# A minibinder against a Treponema transposase/invertase

The starting design is an 85-residue minibinder that rests mainly through two helices on a Treponema transposase/invertase (TIGR01784 family), possibly one domain of the full protein.

Target: MLLAEYDYDIDIAVQREEASKIAFAQGISQGISQGSYQKAIETAKNLTEMGFSVESIAKATGLSLEEIENL

Starting binder: GGKMKEFEIVFYVDDEEYRVTFDLDDEFDIADVILFVLDILEELEKISPEVGKKFKKFMKKRNADVDDADEVIEVLEDFAEVLRQ

Predicted starting complex, target first:
Amino acid sequence: MLLAEYDYDIDIAVQREEASKIAFAQGISQGISQGSYQKAIETAKNLTEMGFSVESIAKATGLSLEEIENL
Amino acid sequence: GGKMKEFEIVFYVDDEEYRVTFDLDDEFDIADVILFVLDILEELEKISPEVGKKFKKFMKKRNADVDDADEVIEVLEDFAEVLRQ
């Protein structure tokens, strides 16, 4: 009967997953223009014109608060 | 809650009927309603850019400092009535 099992591989996998998410986000922030990003920016501009808050726009578009404030 | 609510807003432009429907969770939030607002804007802009601008101006006037999902829905219903006049 096994009393306990340490799983150091799960801990390492979690750290690698976090690094992968950071690298992906950094790739997007390097300004690779894609249709979905341009749509999100256009959407954020329309929502700003309609008086929605920066927080609500961020939640709906996935853009950062900084990106929306700099429109 | 946990049941879907169906929302329908009907616009009349030049005697043509335009229907926009949206299913919302009973616990919907402002982000859900914003998707509905964007669908409406897209349909109105197909009619004309001027109708789209009128919609955005109306939303701004009625929604300047409020991000309440229920209130936004009320504003959308009020706008549909404005178009009939």
């Amino acid at each position: 009967m096994l009393l306990a099992e340490y799983d150091y591989d799960i801990d390492i996998a979690v750290q690698r997953e976090e690094a992968s998410k950071i690298a992906f986000a950094q790739g997007i922030s390097q300004g690779i223009s894609q249709g979905s990003y341009q749509k999100a920016i256009e959407t954020a501009k329309n929502l700003t014109e309609m008086g929605f808050s920066v927080e609500s726009i961020a939640k709906a578009t996935g853009l950062s608060l900084e990106e929306i404030e700099n429109l | 809650g946990g049941k879907m609510k169906e929302f329908e807003i009907v616009f009349y432009v030049d005697d043509e009927e335009y229907r926009v429907t949206f299913d919302l969770d009973d616990e919907f939030d402002i982000a859900d309603v914003i998707l509905f607002v964007l669908d409406i804007l897209e349909e109105l802009e197909k009619i004309s850019p001027e109708v789209g601008k009128k919609f955005k101006k109306f939303m701004k006037k009625r929604n300047a400092d409020v991000d309440d999902a229920d209130e936004v829905i009320e504003v959308l219903e009020d706008f549909a009535e404005v178009l009939r006049q």

Binder helix 1 lays Ile30, Ile34, Val37 and Leu38 across a largely nonpolar patch around target Leu47 and Phe52. Helix 2 surrounds target Met50, while binder Asp29 and Lys56 form salt bridges with target Lys59 and Glu49, respectively. All structures and changes in binding here come from computation, not measurement. Substitutions are always in the binder, and the starting design serves as the current lead until another improves on it.

## Around target Phe52 and Met50

The first design, Ile30→Leu with Val37→Glu, is predicted to be strongly deleterious. In the current lead, Ile30 touches target Phe52 and Ser56, and Val37 meets target Met50 and Phe52. The new design has no reliable placement, plausibly because burying a carboxylate among nonpolar groups is costly.

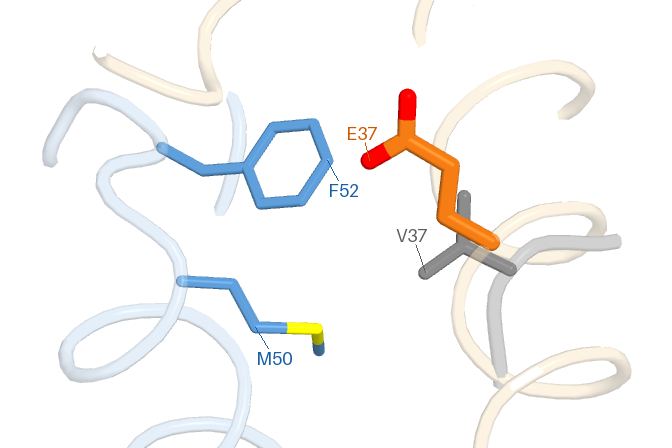
Val37→Glu overlaid on the earlier pose, with the old side chain gray, the new one orange, and target Met50 and Phe52 blue. Throughout, dashed lines are the polar contacts of just the one model drawn; a bond that most other predictions lack is treated as absent in the text.

Combining Lys56→Thr, Asn63→Phe and Asp67→Met is also predicted to be highly deleterious. Lys56 hydrogen-bonds to target Asn46 besides pairing with Glu49, and loop residue Asp67 hydrogen-bonds to target Ser53 and Ser56. No dependable pose emerges, but short threonine and nonpolar methionine seem ill suited to those roles.

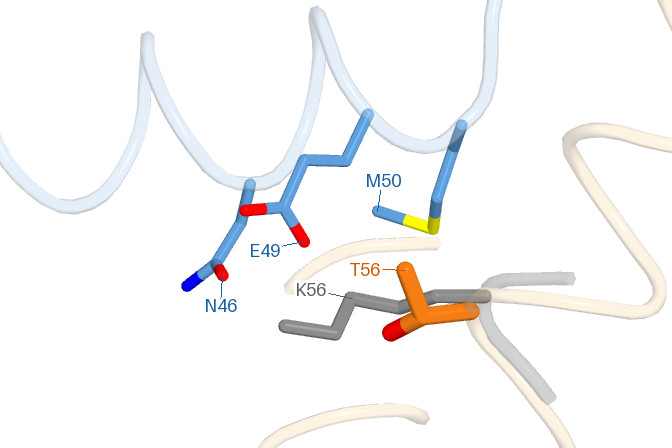
Lys56→Thr overlaid near target Asn46, Glu49 and Met50.

Ile30→Leu, Phe55→Met and Met59→Ser together have a severely deleterious predicted effect. Phe55 and Met59 both press against target Met50 from helix 2. The new arrangement is uncertain, though serine would offer much less nonpolar cover.

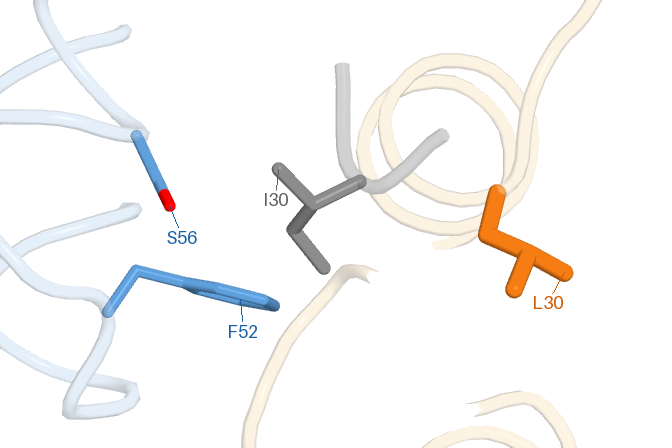
Ile30→Leu overlaid near target Phe52 and Ser56.

Leu41→Tyr with Lys60→Arg is predicted to be neutral, so the current lead stays. On helix 1, tyrosine keeps the contact with target Asn46 and adds Met50. On helix 2, Arg60 gains hydrogen bonds to the target backbone at Thr48 and Met50. Binder Glu42 pairs with target Lys39 while binder Asp29 loses its salt bridge, so gains and losses may cancel.

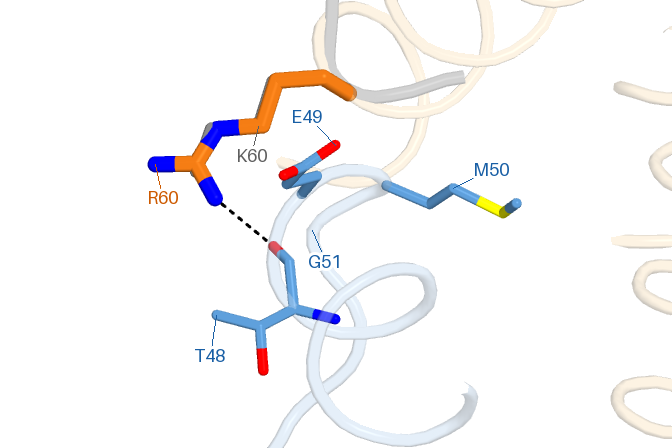
Lys60→Arg beside target Thr48, Glu49 and Met50.

## The nonpolar patch and its charged rim

The prediction for Asp29→Glu, Leu38→Ala and Phe55→His is strongly deleterious. The original residues meet target Lys59, the Thr43–Leu47 surface and Met50, respectively. With no trustworthy pose, the cause stays open, though polar histidine may be a poor neighbor for methionine.

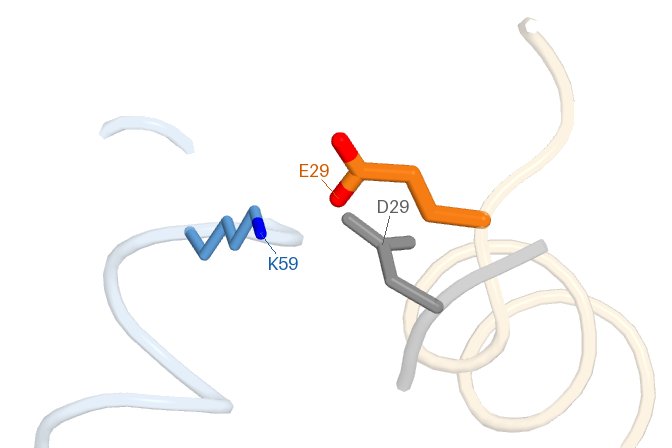
Asp29→Glu overlaid near target Lys59.

Val37→Met, Met59→Phe and Lys60→Tyr are likewise predicted to be very deleterious. All three positions touch target Met50 in the current lead. Bulkier groups converging there could crowd it, which might explain why this design cannot be placed reliably.

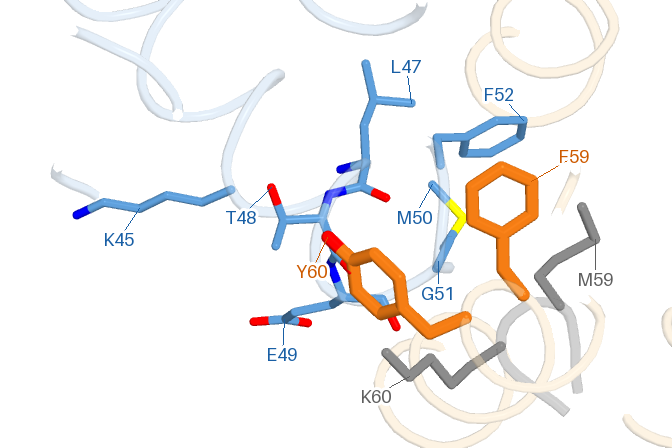
Lys60→Tyr and Met59→Phe overlaid near target Glu49, Met50 and Phe52.

Pairing Leu38→Gly with Lys60→Ser is predicted to be about neutral, and neither is kept. Leucine rests on target Thr43 and Leu47, whereas glycine only grazes Leu47. Serine retains target Met50 but gives up Glu49. The binder shifts and brings its Leu35 against target Ala60, perhaps compensating for the lost bulk.

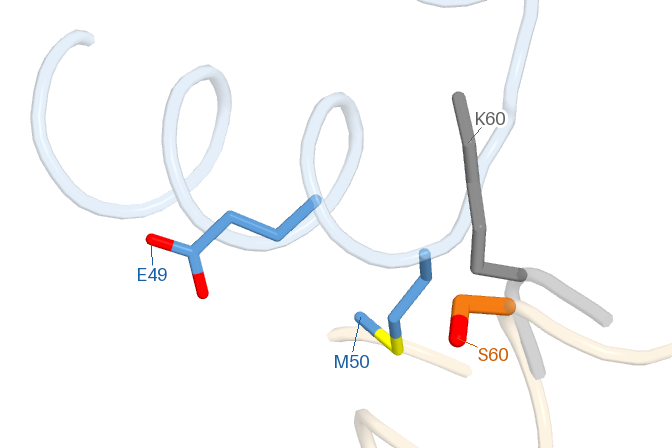
Lys60→Ser beside target Glu49 and Met50, with the old binder overlaid on the new pose.

A strongly deleterious effect is predicted for Ile30→Tyr with Lys56→Glu. The pose is unresolved, but glutamate would turn attraction to target Glu49 into repulsion. Tyrosine may also fit poorly where isoleucine meets target Phe52 and Ser56.

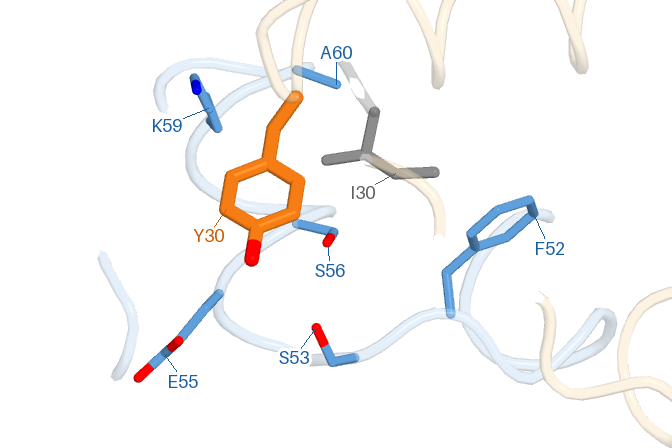
Ile30→Tyr overlaid near target Phe52, Ser56 and Lys59.

## Along binder helix 1

Ala31→Gly, Ile34→Leu and Val37→Asn are predicted to be sharply deleterious, leaving no credible pose. Ala31 touches target Lys59, and Ile34 nestles among target Leu47, Phe52, Ser56 and Ala60. Glycine may loosen the helix, leucine may spoil the central fit, and asparagine brings polarity to a nonpolar site.

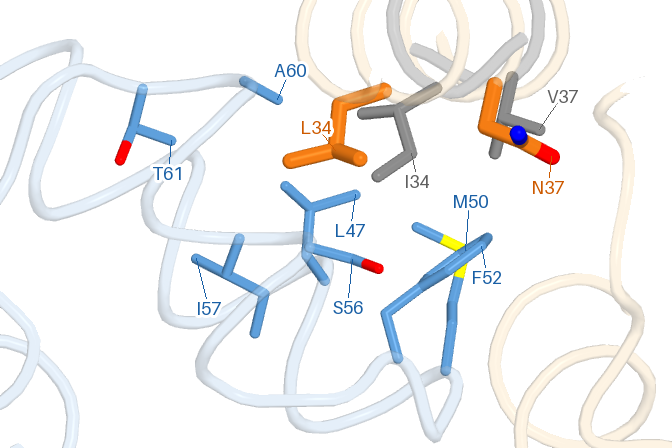
Ile34→Leu and Val37→Asn overlaid near target Leu47, Met50 and Phe52.

With Asp29→Gln, Leu38→Tyr and Phe55→Met, the prediction is again strongly deleterious. Glutamine lacks the charge to pair with target Lys59, tyrosine could crowd target Thr43 and Leu47, and methionine removes the ring beside target Met50. No firm placement distinguishes these possibilities.

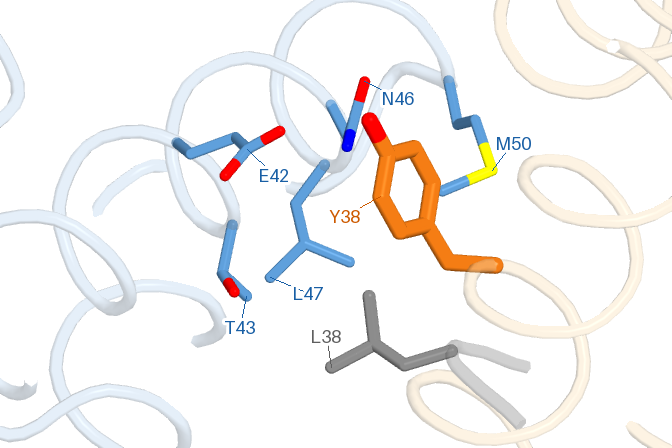
Leu38→Tyr overlaid near target Thr43, Asn46 and Leu47.

Ile34→Val, Leu41→Arg and Lys56→Tyr are predicted to be deleterious. Valine shortens the central side chain, arginine puts charge near target Asn46, and tyrosine cannot keep the salt bridge to target Glu49. Any of these could contribute, and the new pose is uncertain.

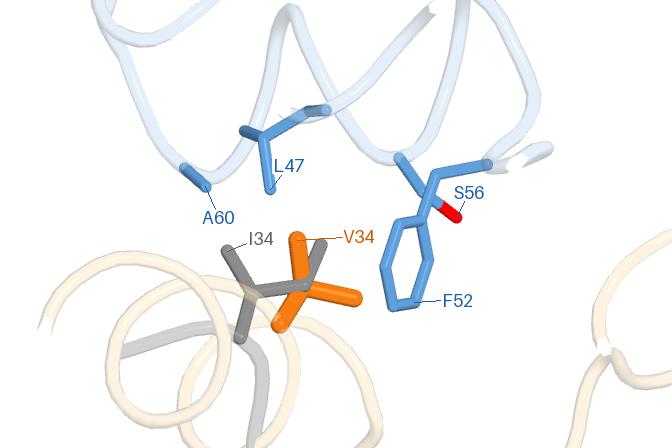
Ile34→Val overlaid near target Leu47, Phe52, Ser56 and Ala60.

Ala31→Met with Leu44→Ile is predicted to be beneficial, and this design becomes the current lead. Methionine touches target Ala60 as well as Lys59, while position 44 has no stable target contact before or after. The binder shifts, losing its Asp29 salt bridge and the contact of its Ile30 with target Ser56. Added packing may help, but so might an internal effect of Ile44.

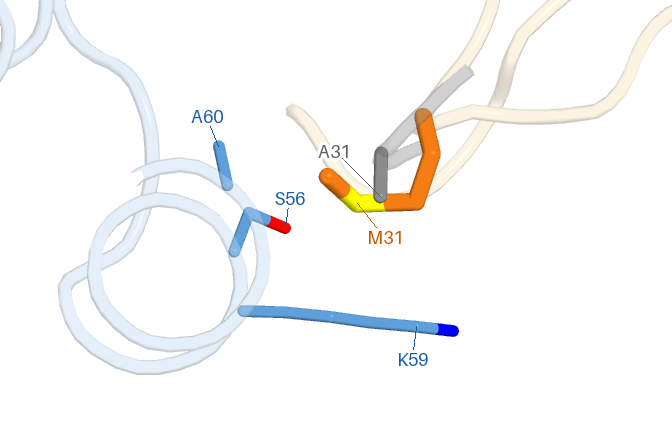
Ala31→Met beside target Ser56, Lys59 and Ala60.

## The helices and the loop near target Ser53

Adding Ile9→Leu, Ile34→Met and Asp67→Glu is predicted to be deleterious. Strand position 9 stays off the interface, and Met34 keeps isoleucine's partners as the pose shifts. Glu67 escapes the nearby negative charge of target Glu55 but loses the hydrogen bond to target Ser56, a plausible cost of its extra length.

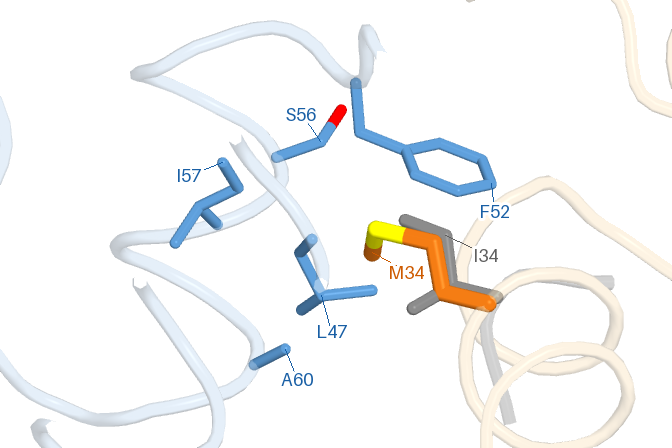
Ile34→Met beside target Leu47, Phe52 and Ser56, with the old binder overlaid on the new pose.

For Leu38→Gln, Met59→Glu and Val66→Ile, the computed effect is strongly deleterious, with no convincing pose. Polar groups replace the nonpolar contacts with target Leu47 and Met50, probably making burial costly. The loop substitution also adds bulk where Val66 meets target Phe52 and Ser53.

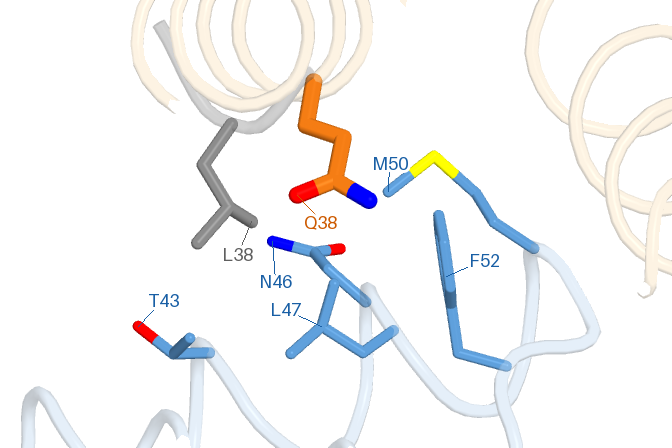
Leu38→Gln overlaid near target Thr43 and Leu47.

Met31→Gln, Leu38→Met and Phe55→Ile are predicted to be highly deleterious too. Glutamine adds polarity near target Ala60, methionine reshapes the contact with target Leu47, and isoleucine may cover target Met50 less well than a ring. The placement is too uncertain to say which matters.

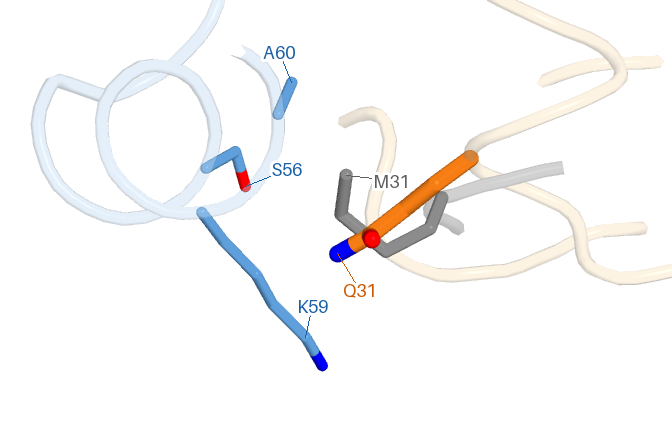
Met31→Gln overlaid near target Ser56, Lys59 and Ala60.

## Along the target helix from Lys39 to Met50

Ile9→Leu, Val37→Ala and Lys60→Arg are predicted to be beneficial, and all pass into the current lead. Leu9 makes no steady target contact, and Ala37 keeps target Phe52 while releasing Met50. Arginine preserves lysine's packing and hydrogen-bonds to the backbone of target Thr48. That bond may help, although arginine earlier appears in a neutral design, so it cannot take sole credit.

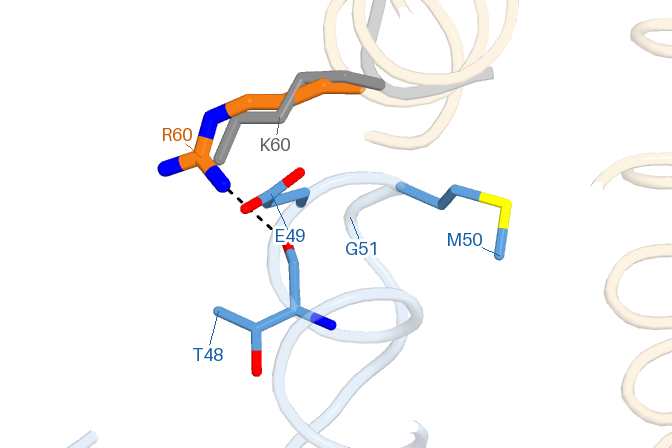
Lys60→Arg beside target Thr48, Glu49, Met50 and Gly51.

Leu38→Val, Arg60→Lys and Asp67→Glu carry a strongly deleterious prediction. In the shifted pose, valine still meets target Thr43 and Leu47. Lys60 gains a backbone hydrogen bond with target Met50 but loses the one to Thr48, and Glu67 loses those to target Ser53 and Ser56. These losses are the likelier explanation.

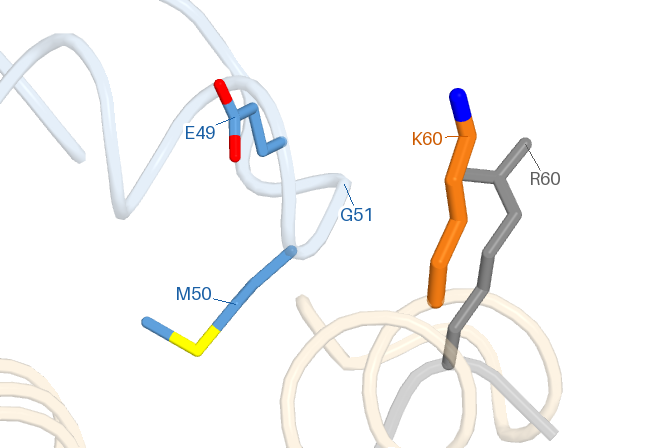
Arg60→Lys beside target Glu49, Met50 and Gly51, with the old binder overlaid on the new pose.

Met31→Ala, Leu38→Val and Asn63→Ala are predicted to be beneficial, making this design the current lead. Positions 31 and 38 keep their partners. On helix 2, Ala63 trades a hydrogen bond to the backbone of target Met50 for packing against target Phe52. Binder Asp29 regains its salt bridge, and binder Ile34 and Leu35 reach target Ala60, although hydrogen bonds to target Asn46 and Ser53 disappear. Smaller side chains may let the surfaces settle together.

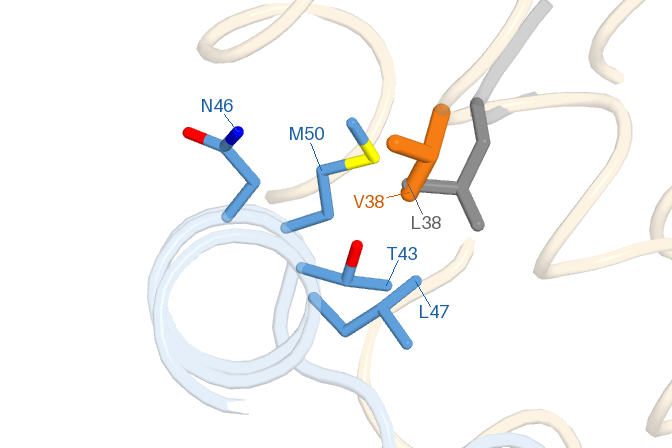
Leu38→Val beside target Thr43, Asn46 and Leu47.

Ile30→Leu, Leu41→Phe and Glu42→Ile are predicted to be severely deleterious, and no reliable pose remains. Ile30 only brushes the target in the current lead, but Leu41 lies against target Asn46 and Met50, where a ring could crowd. Isoleucine also removes the charge that pairs with target Lys39.

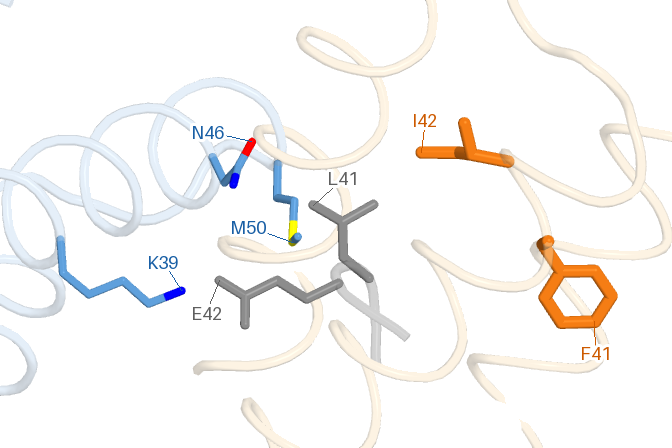
Leu41→Phe and Glu42→Ile overlaid near target Lys39, Asn46 and Met50.

## The interface as a whole

The best design carries Ile9→Leu, Val37→Ala, Leu38→Val, Leu44→Ile, Lys60→Arg and Asn63→Ala, with position 31 back to alanine. It is predicted to be far better than the start, and its interface is modelled with confidence.

Final binder: GGKMKEFELVFYVDDEEYRVTFDLDDEFDIADVILFAVDILEEIEKISPEVGKKFKKFMRKRAADVDDADEVIEVLEDFAEVLRQ

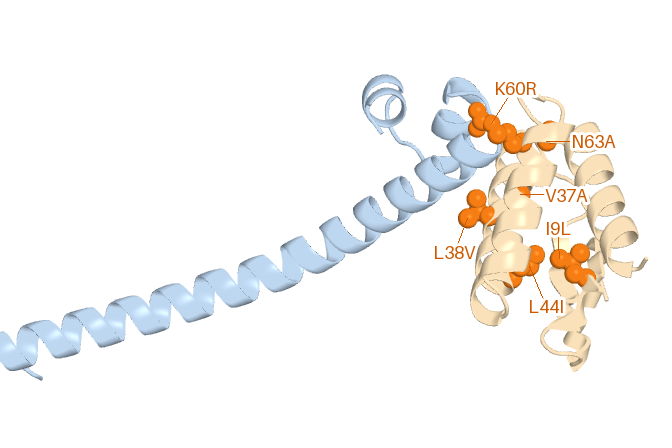
The final complex, with the target pale blue, the binder pale orange and side chains that differ from the start as orange spheres.

The predictions favor close nonpolar cover for target Leu47, Met50, Phe52 and Ala60. Binder Ile34, Leu35, Leu41, Phe55, Met59 and Val72 supply much of it, alongside compact residues at 31, 37, 38 and 63. At the rim, they favor acidic binder residues at 29 and 42 facing target lysines, and binder Lys56 facing target Glu49. Arginine at binder position 60 suits the target backbone, and aspartate appears preferable to glutamate at 67.

Designs with polar residues at binder positions 37 or 59, or with replacements for Ile30, Ile34, Phe55 or Lys56, consistently fare worse in the predictions, so these are the changes to avoid. Because every design alters several residues, each single-position preference remains an inference.